# Substitutions in a nanobody against a nucleotidyltransferase family protein

The target is a nucleotidyltransferase family protein from Bacillaceae.

Target sequence: MINYEKQLKEMLEQNEEIIHLLSCLSDLDLPFDYYVAAGCVANTVWNQLSGNAIDYGISDIDLVYYDKGNQLSEREFQQILSSMIKSFPYQLDIKNQANVHFWYEEKFGFAIPAYTSINEAIASWPTTATAVGVKMEKNDKMTMYAPYHLDDLFNMRIVPNKVIVTKEIYEYKARKWKAKWPNLVVYDW

Starting nanobody, numbered sequentially along the chain: QVQLVESGGGMVQPGGSLRLSCAASGFTFSNYDMSWVRRAPGKGPEWVSTIDPGSEVINYADSVKGRFTISRDNAKNTLYLQMNSLKPEDTALYYCAALKDFTNLEHWGQGTQVTVSS

The predicted pose of the binder on its target:
């Protein structure tokens, strides 16, 4: 039986900077749900399957959290992590998913439903393969949330997740990713 | 703090040209896909064009293909939209947007008004 969760853990562990971040986050005892998500996961797996350097094309690390009470602002969260991690080589992009609907309404002039959990936010991301979050528990245990499983990720399949993303944006992302990882198989919208 | 500031809009007659600019700050511009999105009076947002960091992958909406050209200058943190052969249907508020690859997270400017009328 193929254990993609074990493989993902092993692949991520090869990047000491990502593991250090995950460990620091686990030490904070945060009162809300969070994940390190999406891009670092997809880049890690597809780089390894393609024979690229482990961090090829990684510039940002997405840290998503769900703090409905706004107990910790994105800037405050950044400041805490900056105090714990000296010389982090990637830019952290920290976003409270409880607030996503406010800026969407402001720019587009129509309401979208607020997310009710971090899991709902991740489940709405543009493709099934990339809707994945990871976090570290104590003692080397890694928790993964993959509402669409890891099969598409590990088999290099780009399948649209038609929750929020539009056909035009999906096709753009798929084309861009195909250029970066030519072995990706892009499914029609 | 992330900022995207659009400029270059104005009034122009049909058939005319305008060049929009978007100045970016507060993030690593050269790492982001950039888009132009427009909103016409009484309508929802319409995607216009997107360009990747290396200017290797560029897409246009069918309605603007052949008339509009998106470009970027990563050294100046600036996105551009050259609009030629403008039509009344191009009248809209034009927004610059920075797109995340793998999530629905986006950054948007305030927009610049383009008005095409006789």
């Amino acid at each position: 039986m193929i254990n993609y969760e074990k493989q993902l853990k092993e692949m991520l562990e090869q990047n000491e900077e990502i593991i250090h971040l995950l460990s620091c986050l686990s030490d904070l005892d945060l009162p809300f749900d969070y994940y390190v998500a999406a891009g670092c996961v997809a880049n890690t797996v597809w780089n390894q399957l393609s024979g690229n350097a482990i961090d090829y094309g990684i510039s940002d690390i997405d840290l998503v959290y769900y703090d409905k009470g706004n107990q910790l602002s994105e800037r405050e969260f950044q400041q805490i992590l900056s105090s714990m991690i000296k010389s982090f080589p990637y830019q952290l992009d920290i976003k409270n998913q409880a607030n996503v609907h406010f800026w969407y309404e402001e720019k587009f002039g129509f309401a979208i439903p607020a997310y009710t959990s971090i899991n709902e936010a991740i489940a709405s991301w543009p493709t099934t393969a990339t809707a994945v979050g990871v976090k570290m528990e104590k003692n080397d245990k890694m928790t993964m949330y993959a509402p669409y499983h890891l099969d598409d990720l590990f088999n290099m399949r780009i399948v649209p997740n038609k929750v929020i993303v539009t056909k035009e944006i999906y096709e753009y992302k798929a084309r861009k990713w195909k250029a970066k990882w030519p072995n990706l198989v892009v499914y029609d919208w | 703090q992330v900022q995207l500031v659009e400029s270059g809009g104005g009034m122009v007659q049909p058939g005319g040209s305008l060049r929009l600019s978007c100045a970016a700050s507060g993030f690593t511009f050269s790492n982001y896909d950039m888009s132009w999105v427009r909103r016409a009076p009484g309508k929802g947002p319409e995607w216009v064009s997107t360009i990747d960091p290396g200017s290797e992958v560029i897409n246009y909406a069918d309605s603007v293909k052949g008339r509009f050209t998106i470009s970027r200058d990563n050294a100046k943190n600036t996105l551009y939209l050259q609009m030629n052969s403008l039509k009344p249907e191009d009248t809209a508020l034009y927004y610059c947007a920075a797109l995340k690859d793998f999530t629905n997270l986006e950054h948007w400017g305030q927009g610049t008004q383009v008005t095409v009328s006789s």

All structures and binding effects described here are computed predictions rather than measurements.

## Candidate 1

The substitution is D to V at position 33, in CDR1. The aspartate lies against target Y172 and K176, forming a hydrogen bond with the first and a salt bridge with the second. Predicted binding is much weaker, and the starting design stays. The candidate has no reliable placement on the target, plausibly because valine can make neither polar interaction.

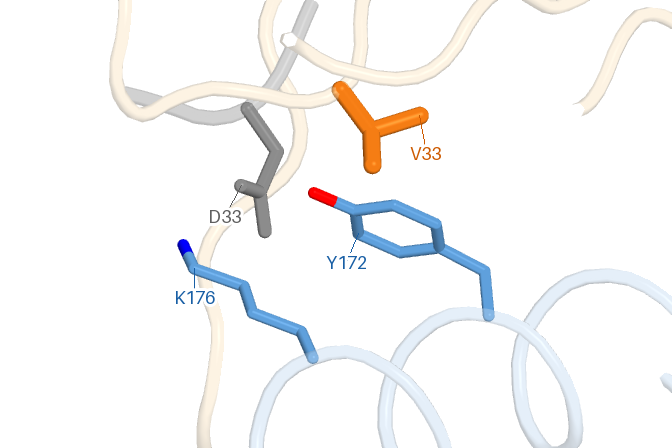
D to V at position 33, with the old side chain in gray, the new one in orange, and target Y172 and K176 in blue. Each close-up shows one of several predicted models, with close polar atoms joined by dashes; the description keeps to bonds found in a majority of the models.

## Candidate 2

CDR2 receives I to L at position 51 and D to Y at position 52. Binder I51 grazes target Y172, while D52 has a backbone hydrogen bond to that tyrosine and rests against target K176. The pair ranks far lower and is discarded. No dependable complex emerges. Removing an acid beside a lysine may be costly, but the two effects cannot be separated here.

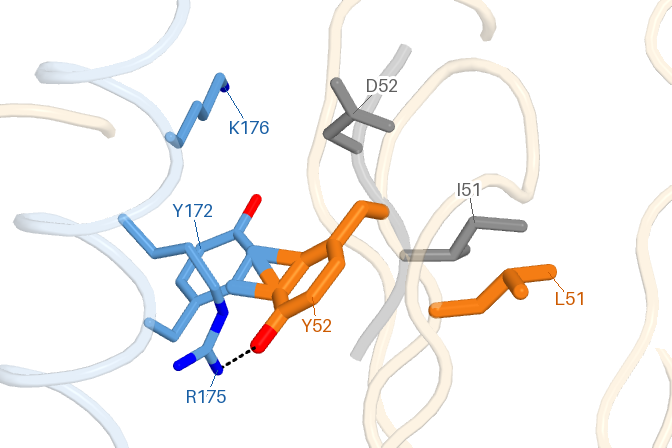
I to L at position 51 and D to Y at position 52, with target Y172, R175 and K176.

## Candidate 3

This candidate combines V to I at position 57, in CDR2, with N to D at position 104, in CDR3. The valine touches target Y172; the asparagine hydrogen-bonds to target S124, including its backbone, and contacts W125 and I164. Predicted binding is essentially unchanged, and neither substitution is kept. Isoleucine additionally reaches target R175 and K176, while aspartate loses the backbone bond and I164. Gains and losses may cancel.

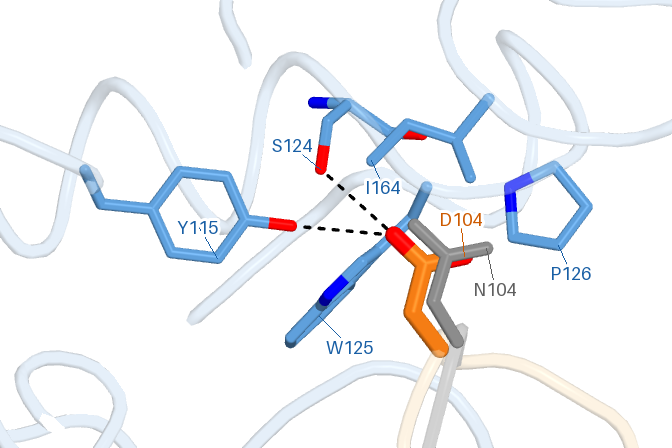
N to D at position 104, with target S124, W125 and I164.

## Candidate 4

In CDR3, E to D at position 106 shortens an acid that only brushes target W103. The substitution is predicted to be tolerated, without benefit, so the starting design remains. Aspartate makes the same marginal contact, suggesting that the length of this acid matters little.

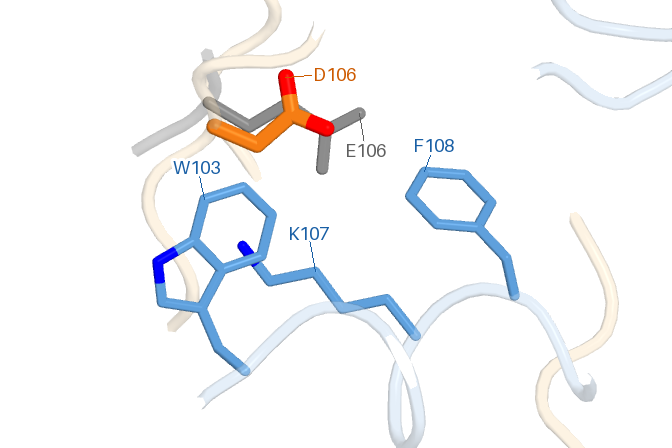
E to D at position 106, with target W103, K107 and F108.

## Candidate 5

F to K at position 102 replaces a CDR3 ring lodged among target A38, G39, A42, T130 and W177. The candidate ranks higher and becomes the best design so far. Lysine retains these contacts except A42, adds target W46 and hydrogen-bonds to N43. Next door, binder D101 gains a hydrogen bond to target W177. The pocket seems to suit a long hydrocarbon stem ending in a hydrogen-bond donor, which phenylalanine lacks.

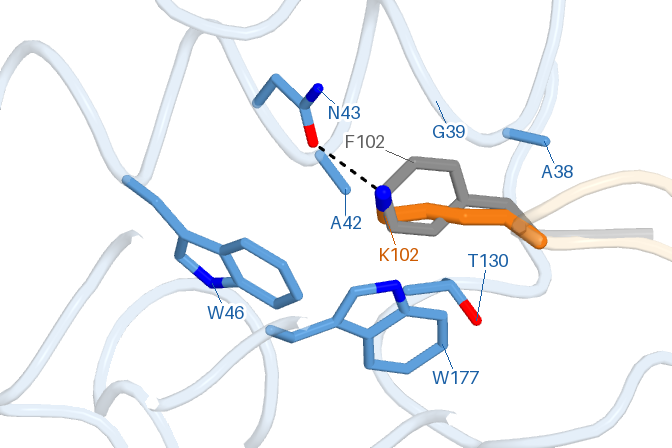
F to K at position 102, among target A38, G39, N43, W46, T130 and W177.

## Candidate 6

D to Y at position 52 now appears alone, replacing the CDR2 acid beside target Y172 and K176. Compared with the best design so far, predicted binding is much weaker, and aspartate stays. Tyrosine touches both target residues but lacks the backbone hydrogen bond, and binder V57 and N59 also lose packing contacts. Its bulk may displace the loop, and it offers no negative charge to complement the lysine.

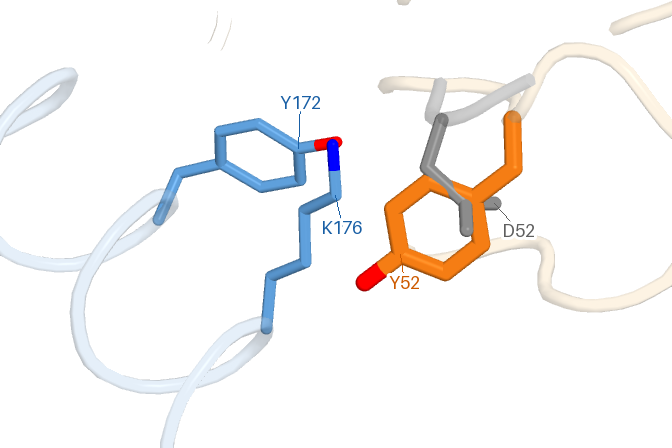
D to Y at position 52, beside target Y172 and K176.

## Candidate 7

L to F at position 99 enlarges a CDR3 side chain resting on target I169. The candidate ranks about level and is not carried forward. Phenylalanine meets the same isoleucine, with some contacts gained and lost elsewhere. Either hydrophobic side chain appears adequate here.

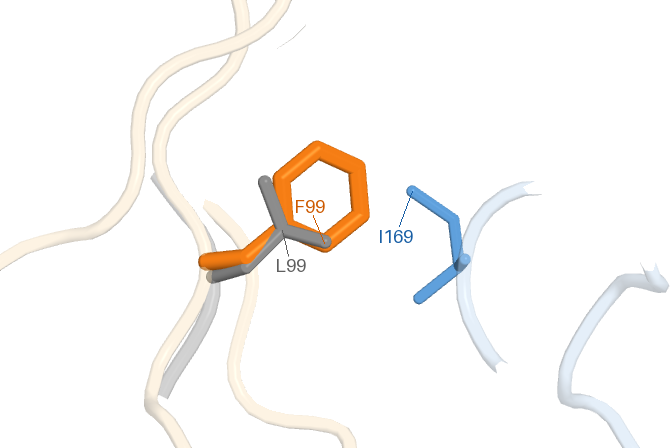
L to F at position 99, beside target I169.

## Candidate 8

K to L at position 102 replaces the CDR3 lysine that occupies the pocket by target W177 and bonds to N43. The substitution is predicted to be severely damaging, so lysine is retained. Of the pocket contacts, leucine preserves only target A38. Shorter than lysine and smaller than phenylalanine, it probably cannot fill the site as either does, and it has no polar tip.

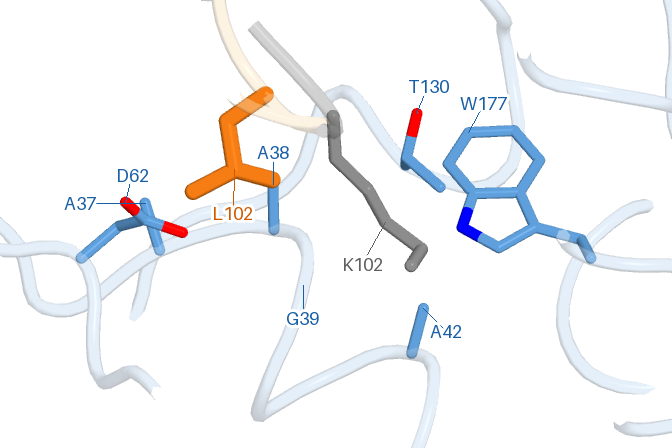
K to L at position 102, with target A38, G39, T130 and W177.

## Candidate 9

The substitutions are N to S at position 59, in CDR2, and K to S at position 100, in CDR3. The asparagine contacts target Y172 and hydrogen-bonds to R175. The lysine forms salt bridges with target D60, D62 and D93, plus a backbone hydrogen bond to K173.

Predicted binding is stronger, and both serines join the best design so far. The hydrogen bonds survive while the salt bridges disappear, so the contacts do not explain the gain. Stripping water from those charges may cost more than pairing them repays, but neither substitution can be credited alone.

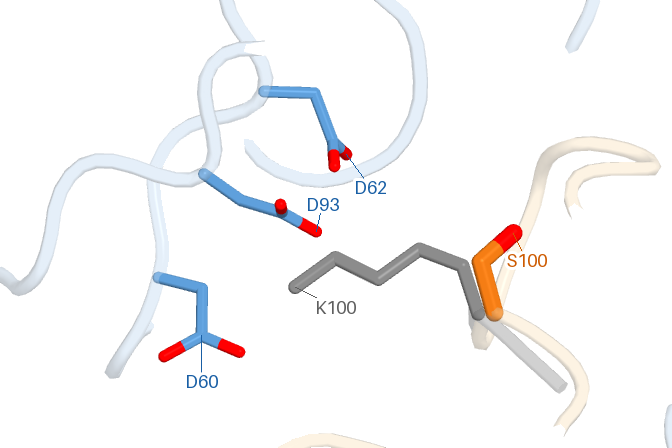
K to S at position 100, with target D60, D62 and D93.

## Candidate 10

CDR2 takes D to V at position 52 and I to E at position 58. The old residues make backbone hydrogen bonds to target Y172 and R175, respectively, and the aspartate also touches target K176. This candidate ranks far lower and is dropped. Its position on the target is too uncertain to assign contacts. Loss of the acid at position 52 is a plausible cause, although the new glutamate may contribute.

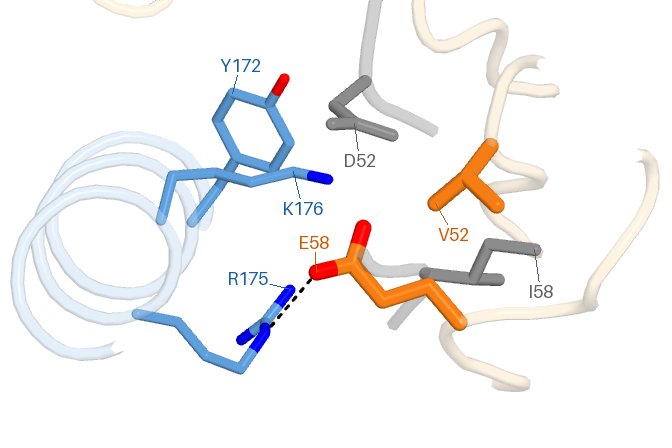
D to V at position 52 and I to E at position 58, with target Y172, R175 and K176.

## Candidate 11

N to H at position 31 alters a CDR1 residue that scarcely reaches target D60 and Q91. The substitution is predicted to be advantageous and is carried forward. Histidine lies against both residues and hydrogen-bonds to the aspartate. Its larger polar ring likely closes a gap while offering the carboxylate a donor.

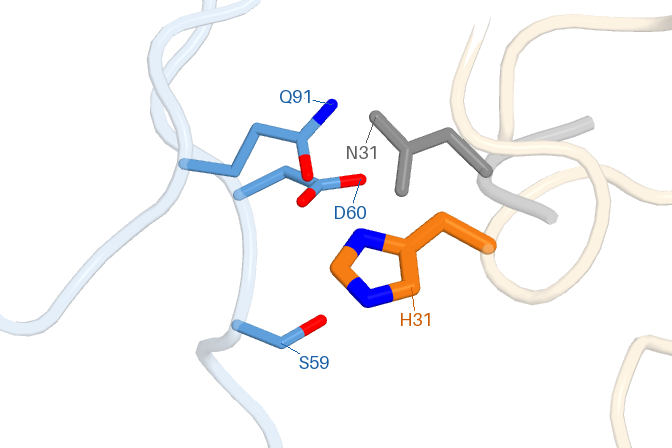
N to H at position 31, with target S59, D60 and Q91.

## Candidate 12

N to D at position 104 returns on its own. Here the CDR3 asparagine hydrogen-bonds to target S124 and touches I164. Predicted binding is much weaker, so asparagine stays.

Aspartate instead engages target T166 and I169. Binder D101 loses its bonds to target K176 and W177 and approaches the like charge of target D62, suggesting an unfavorable loop rearrangement. The milder result in candidate 3 may reflect its accompanying substitution or its different CDR3 sequence.

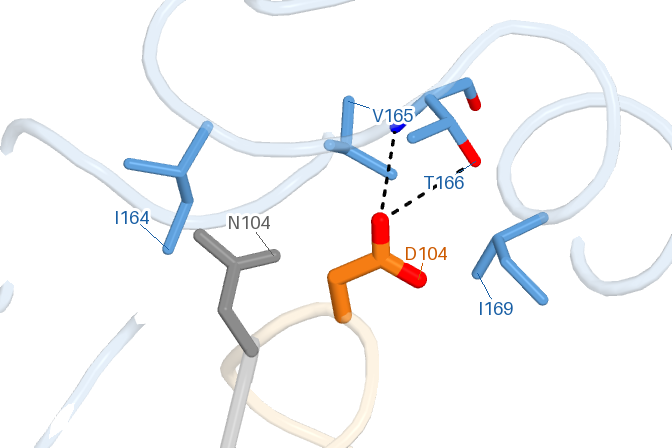
N to D at position 104, with the old binder overlaid on the new pose near target I164, T166 and I169.

## Candidate 13

CDR3 receives T to N at position 103 and N to R at position 104. The threonine rests on target W125, and the original asparagine engages target S124 and I164. Ranking far lower, the pair is set aside. Binder N103 now contacts target P126, V165, I169 and K173, while the arginine bonds to target Q97 and Y115. Binder D101 again loses its bonds to target K176 and W177, so the new contacts probably come at the expense of the loop's fit.

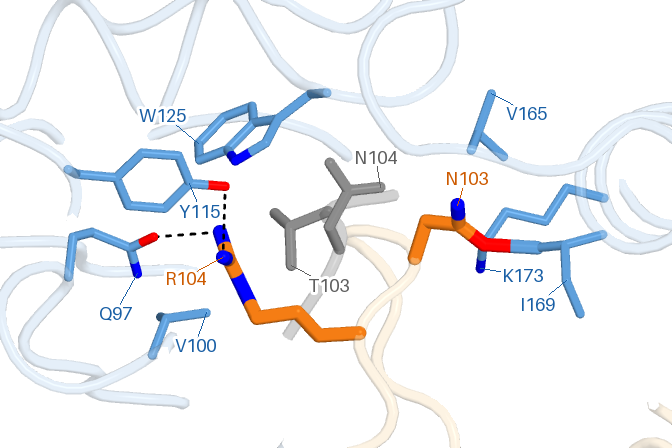
T to N at position 103 and N to R at position 104, with target Q97, Y115, W125 and I169.

## Candidate 14

I to R at position 58, in CDR2, accompanies H to D at position 107, in CDR3. The isoleucine has a backbone hydrogen bond to target R175, and the histidine skims target K95. Predicted binding is weaker, and neither is kept. Arginine loses the bond and only grazes target R175, while aspartate lightly touches target H101. Repulsion between the arginines is one possible cause, though it is not isolated.

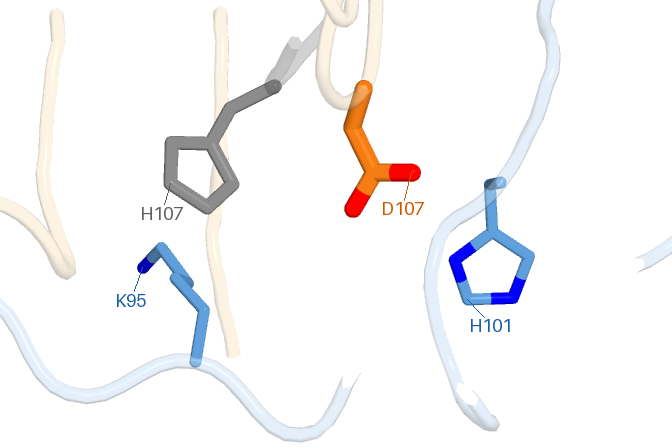
H to D at position 107, with target K95 and H101.

## Candidate 15

This candidate pairs D to Y at position 33, in CDR1, with L to N at position 105, in CDR3. The aspartate bonds to target Y172 and K176; the leucine currently has no consistent partner. The combination is predicted to be highly damaging and is rejected.

The binder shifts, with tyrosine meeting target I169 and the E168 backbone, and asparagine meeting target K95 and Q97. Binder T28 and H31 lose their hydrogen bonds to target Q91 and D60. Together with candidate 1, this suggests that the aspartate helps anchor the binder.

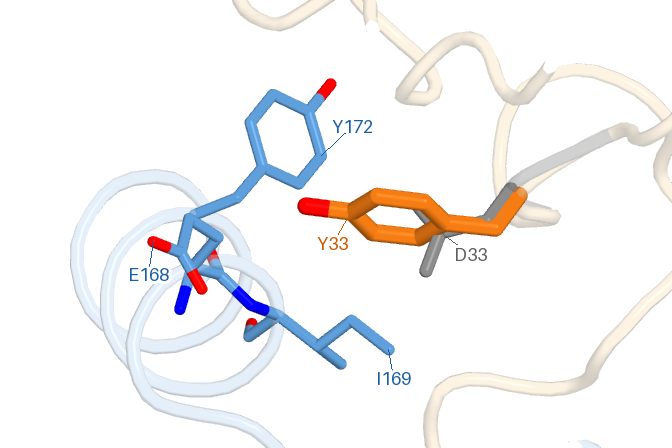
D to Y at position 33, with the old binder overlaid on the new pose near target E168, I169 and Y172.

## Candidate 16

The substitutions are D to E at position 52, in CDR2, and H to Y at position 107, in CDR3. The aspartate contacts target Y172 and K176, while the histidine just reaches target K95. The ranking hardly moves, and the best design so far stands. Glutamate preserves the aspartate's contacts, including the backbone hydrogen bond, and tyrosine finds no lasting partner. Position 52 appears to accept extra length when the negative charge remains.

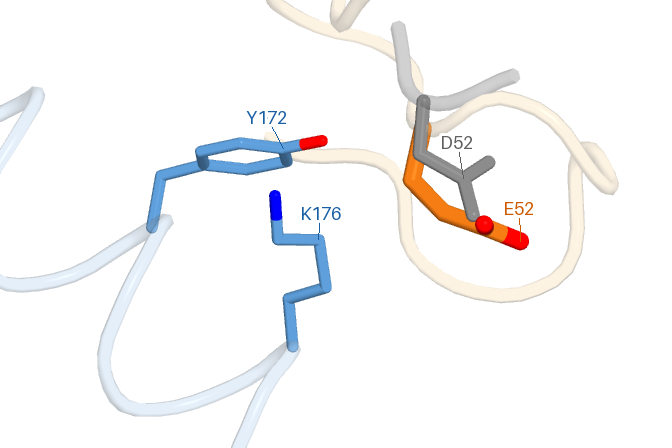
D to E at position 52, beside target Y172 and K176.

## Candidate 17

T to S at position 50, in CDR2, comes with E to A at position 106, in CDR3. The old side chains lie against target Y172 and W103, respectively. This candidate ranks higher, and both substitutions are adopted.

Serine keeps the contact with target Y172, and binder I51 gains a backbone hydrogen bond to that tyrosine. Alanine only brushes target W103 and Y104. Removing a methyl group may let CDR2 settle closer, or removing a charge beside aromatic rings may help; the pairing leaves this unresolved.

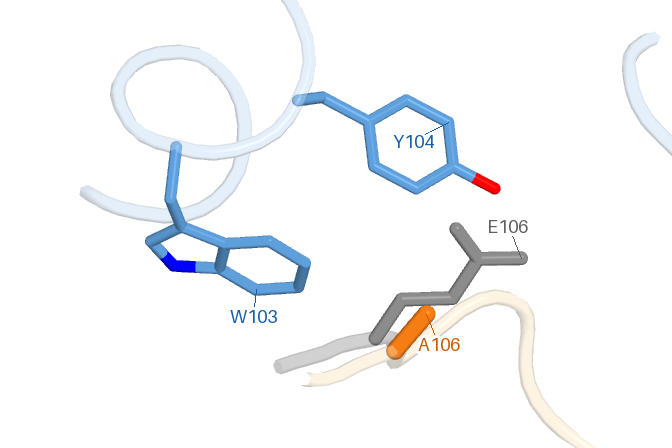
E to A at position 106, with target W103 and Y104.

## Candidate 18

CDR3 takes T to F at position 103 and A to W at position 106. The threonine sits against target W125, and the alanine lies at the edge of target W103 and Y104. Predicted binding is weaker, so neither is retained. Phenylalanine contacts target Q97 and V100 instead, and tryptophan meets target K95. Binder D101 loses hydrogen bonds to target K173 and W177, suggesting that the added bulk unseats the loop.

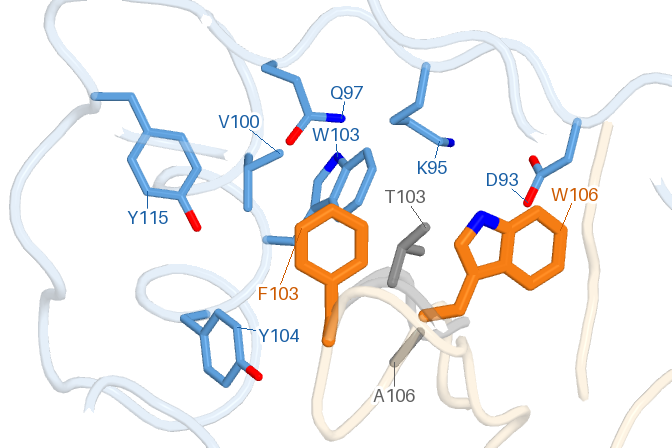
T to F at position 103 and A to W at position 106, with the old binder overlaid on the new pose near target K95, Q97, V100 and W103.

## What the predictions favor

Candidate 17 is the best design overall and ranks far higher than the start. It carries the new residues H31, S50, S59, S100, K102 and A106, and its interface is predicted with confidence.

Final sequence: QVQLVESGGGMVQPGGSLRLSCAASGFTFSHYDMSWVRRAPGKGPEWVSSIDPGSEVISYADSVKGRFTISRDNAKNTLYLQMNSLKPEDTALYYCAALSDKTNLAHWGQGTQVTVSS

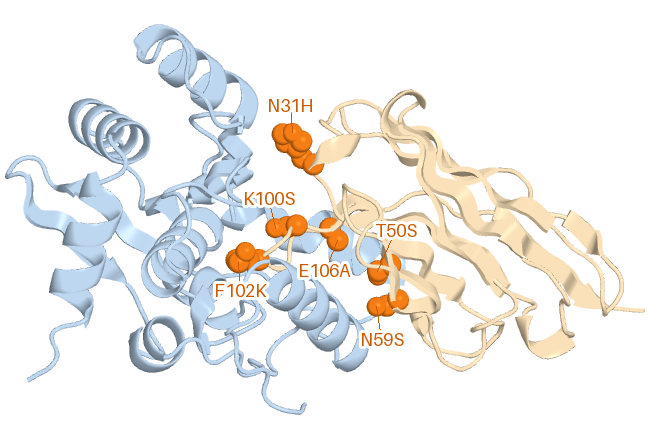
The final complex, with the target in pale blue, the binder in pale orange, and side chains that differ from the start as orange spheres.

The predictions favor acids facing the target helix that bears Y172 and K176: aspartate at binder position 33, and aspartate or glutamate at 52. Binder D101 is never substituted, but several lower-ranking candidates disrupt its bonds to that helix. At position 102, lysine is preferred, apparently because it both fills the pocket and reaches target N43. Histidine at 31 adds a bond to target D60, while binder T103 and N104 hold the contacts around target S124 and W125. Binder framework residues V37, P45 and W108, also untested, give target F108 a hydrophobic surface.

Small side chains are favored at binder positions 59 and 100, and at 50 and 106, although the evidence comes only from those pairs. The predictions argue against hydrophobic or aromatic replacements at 33 and 52, leucine at 102, a charge at 104 in the final loop, and large rings at 103 and 106 together. New contacts tend not to pay when they pull binder D101 and K102 away from their partners.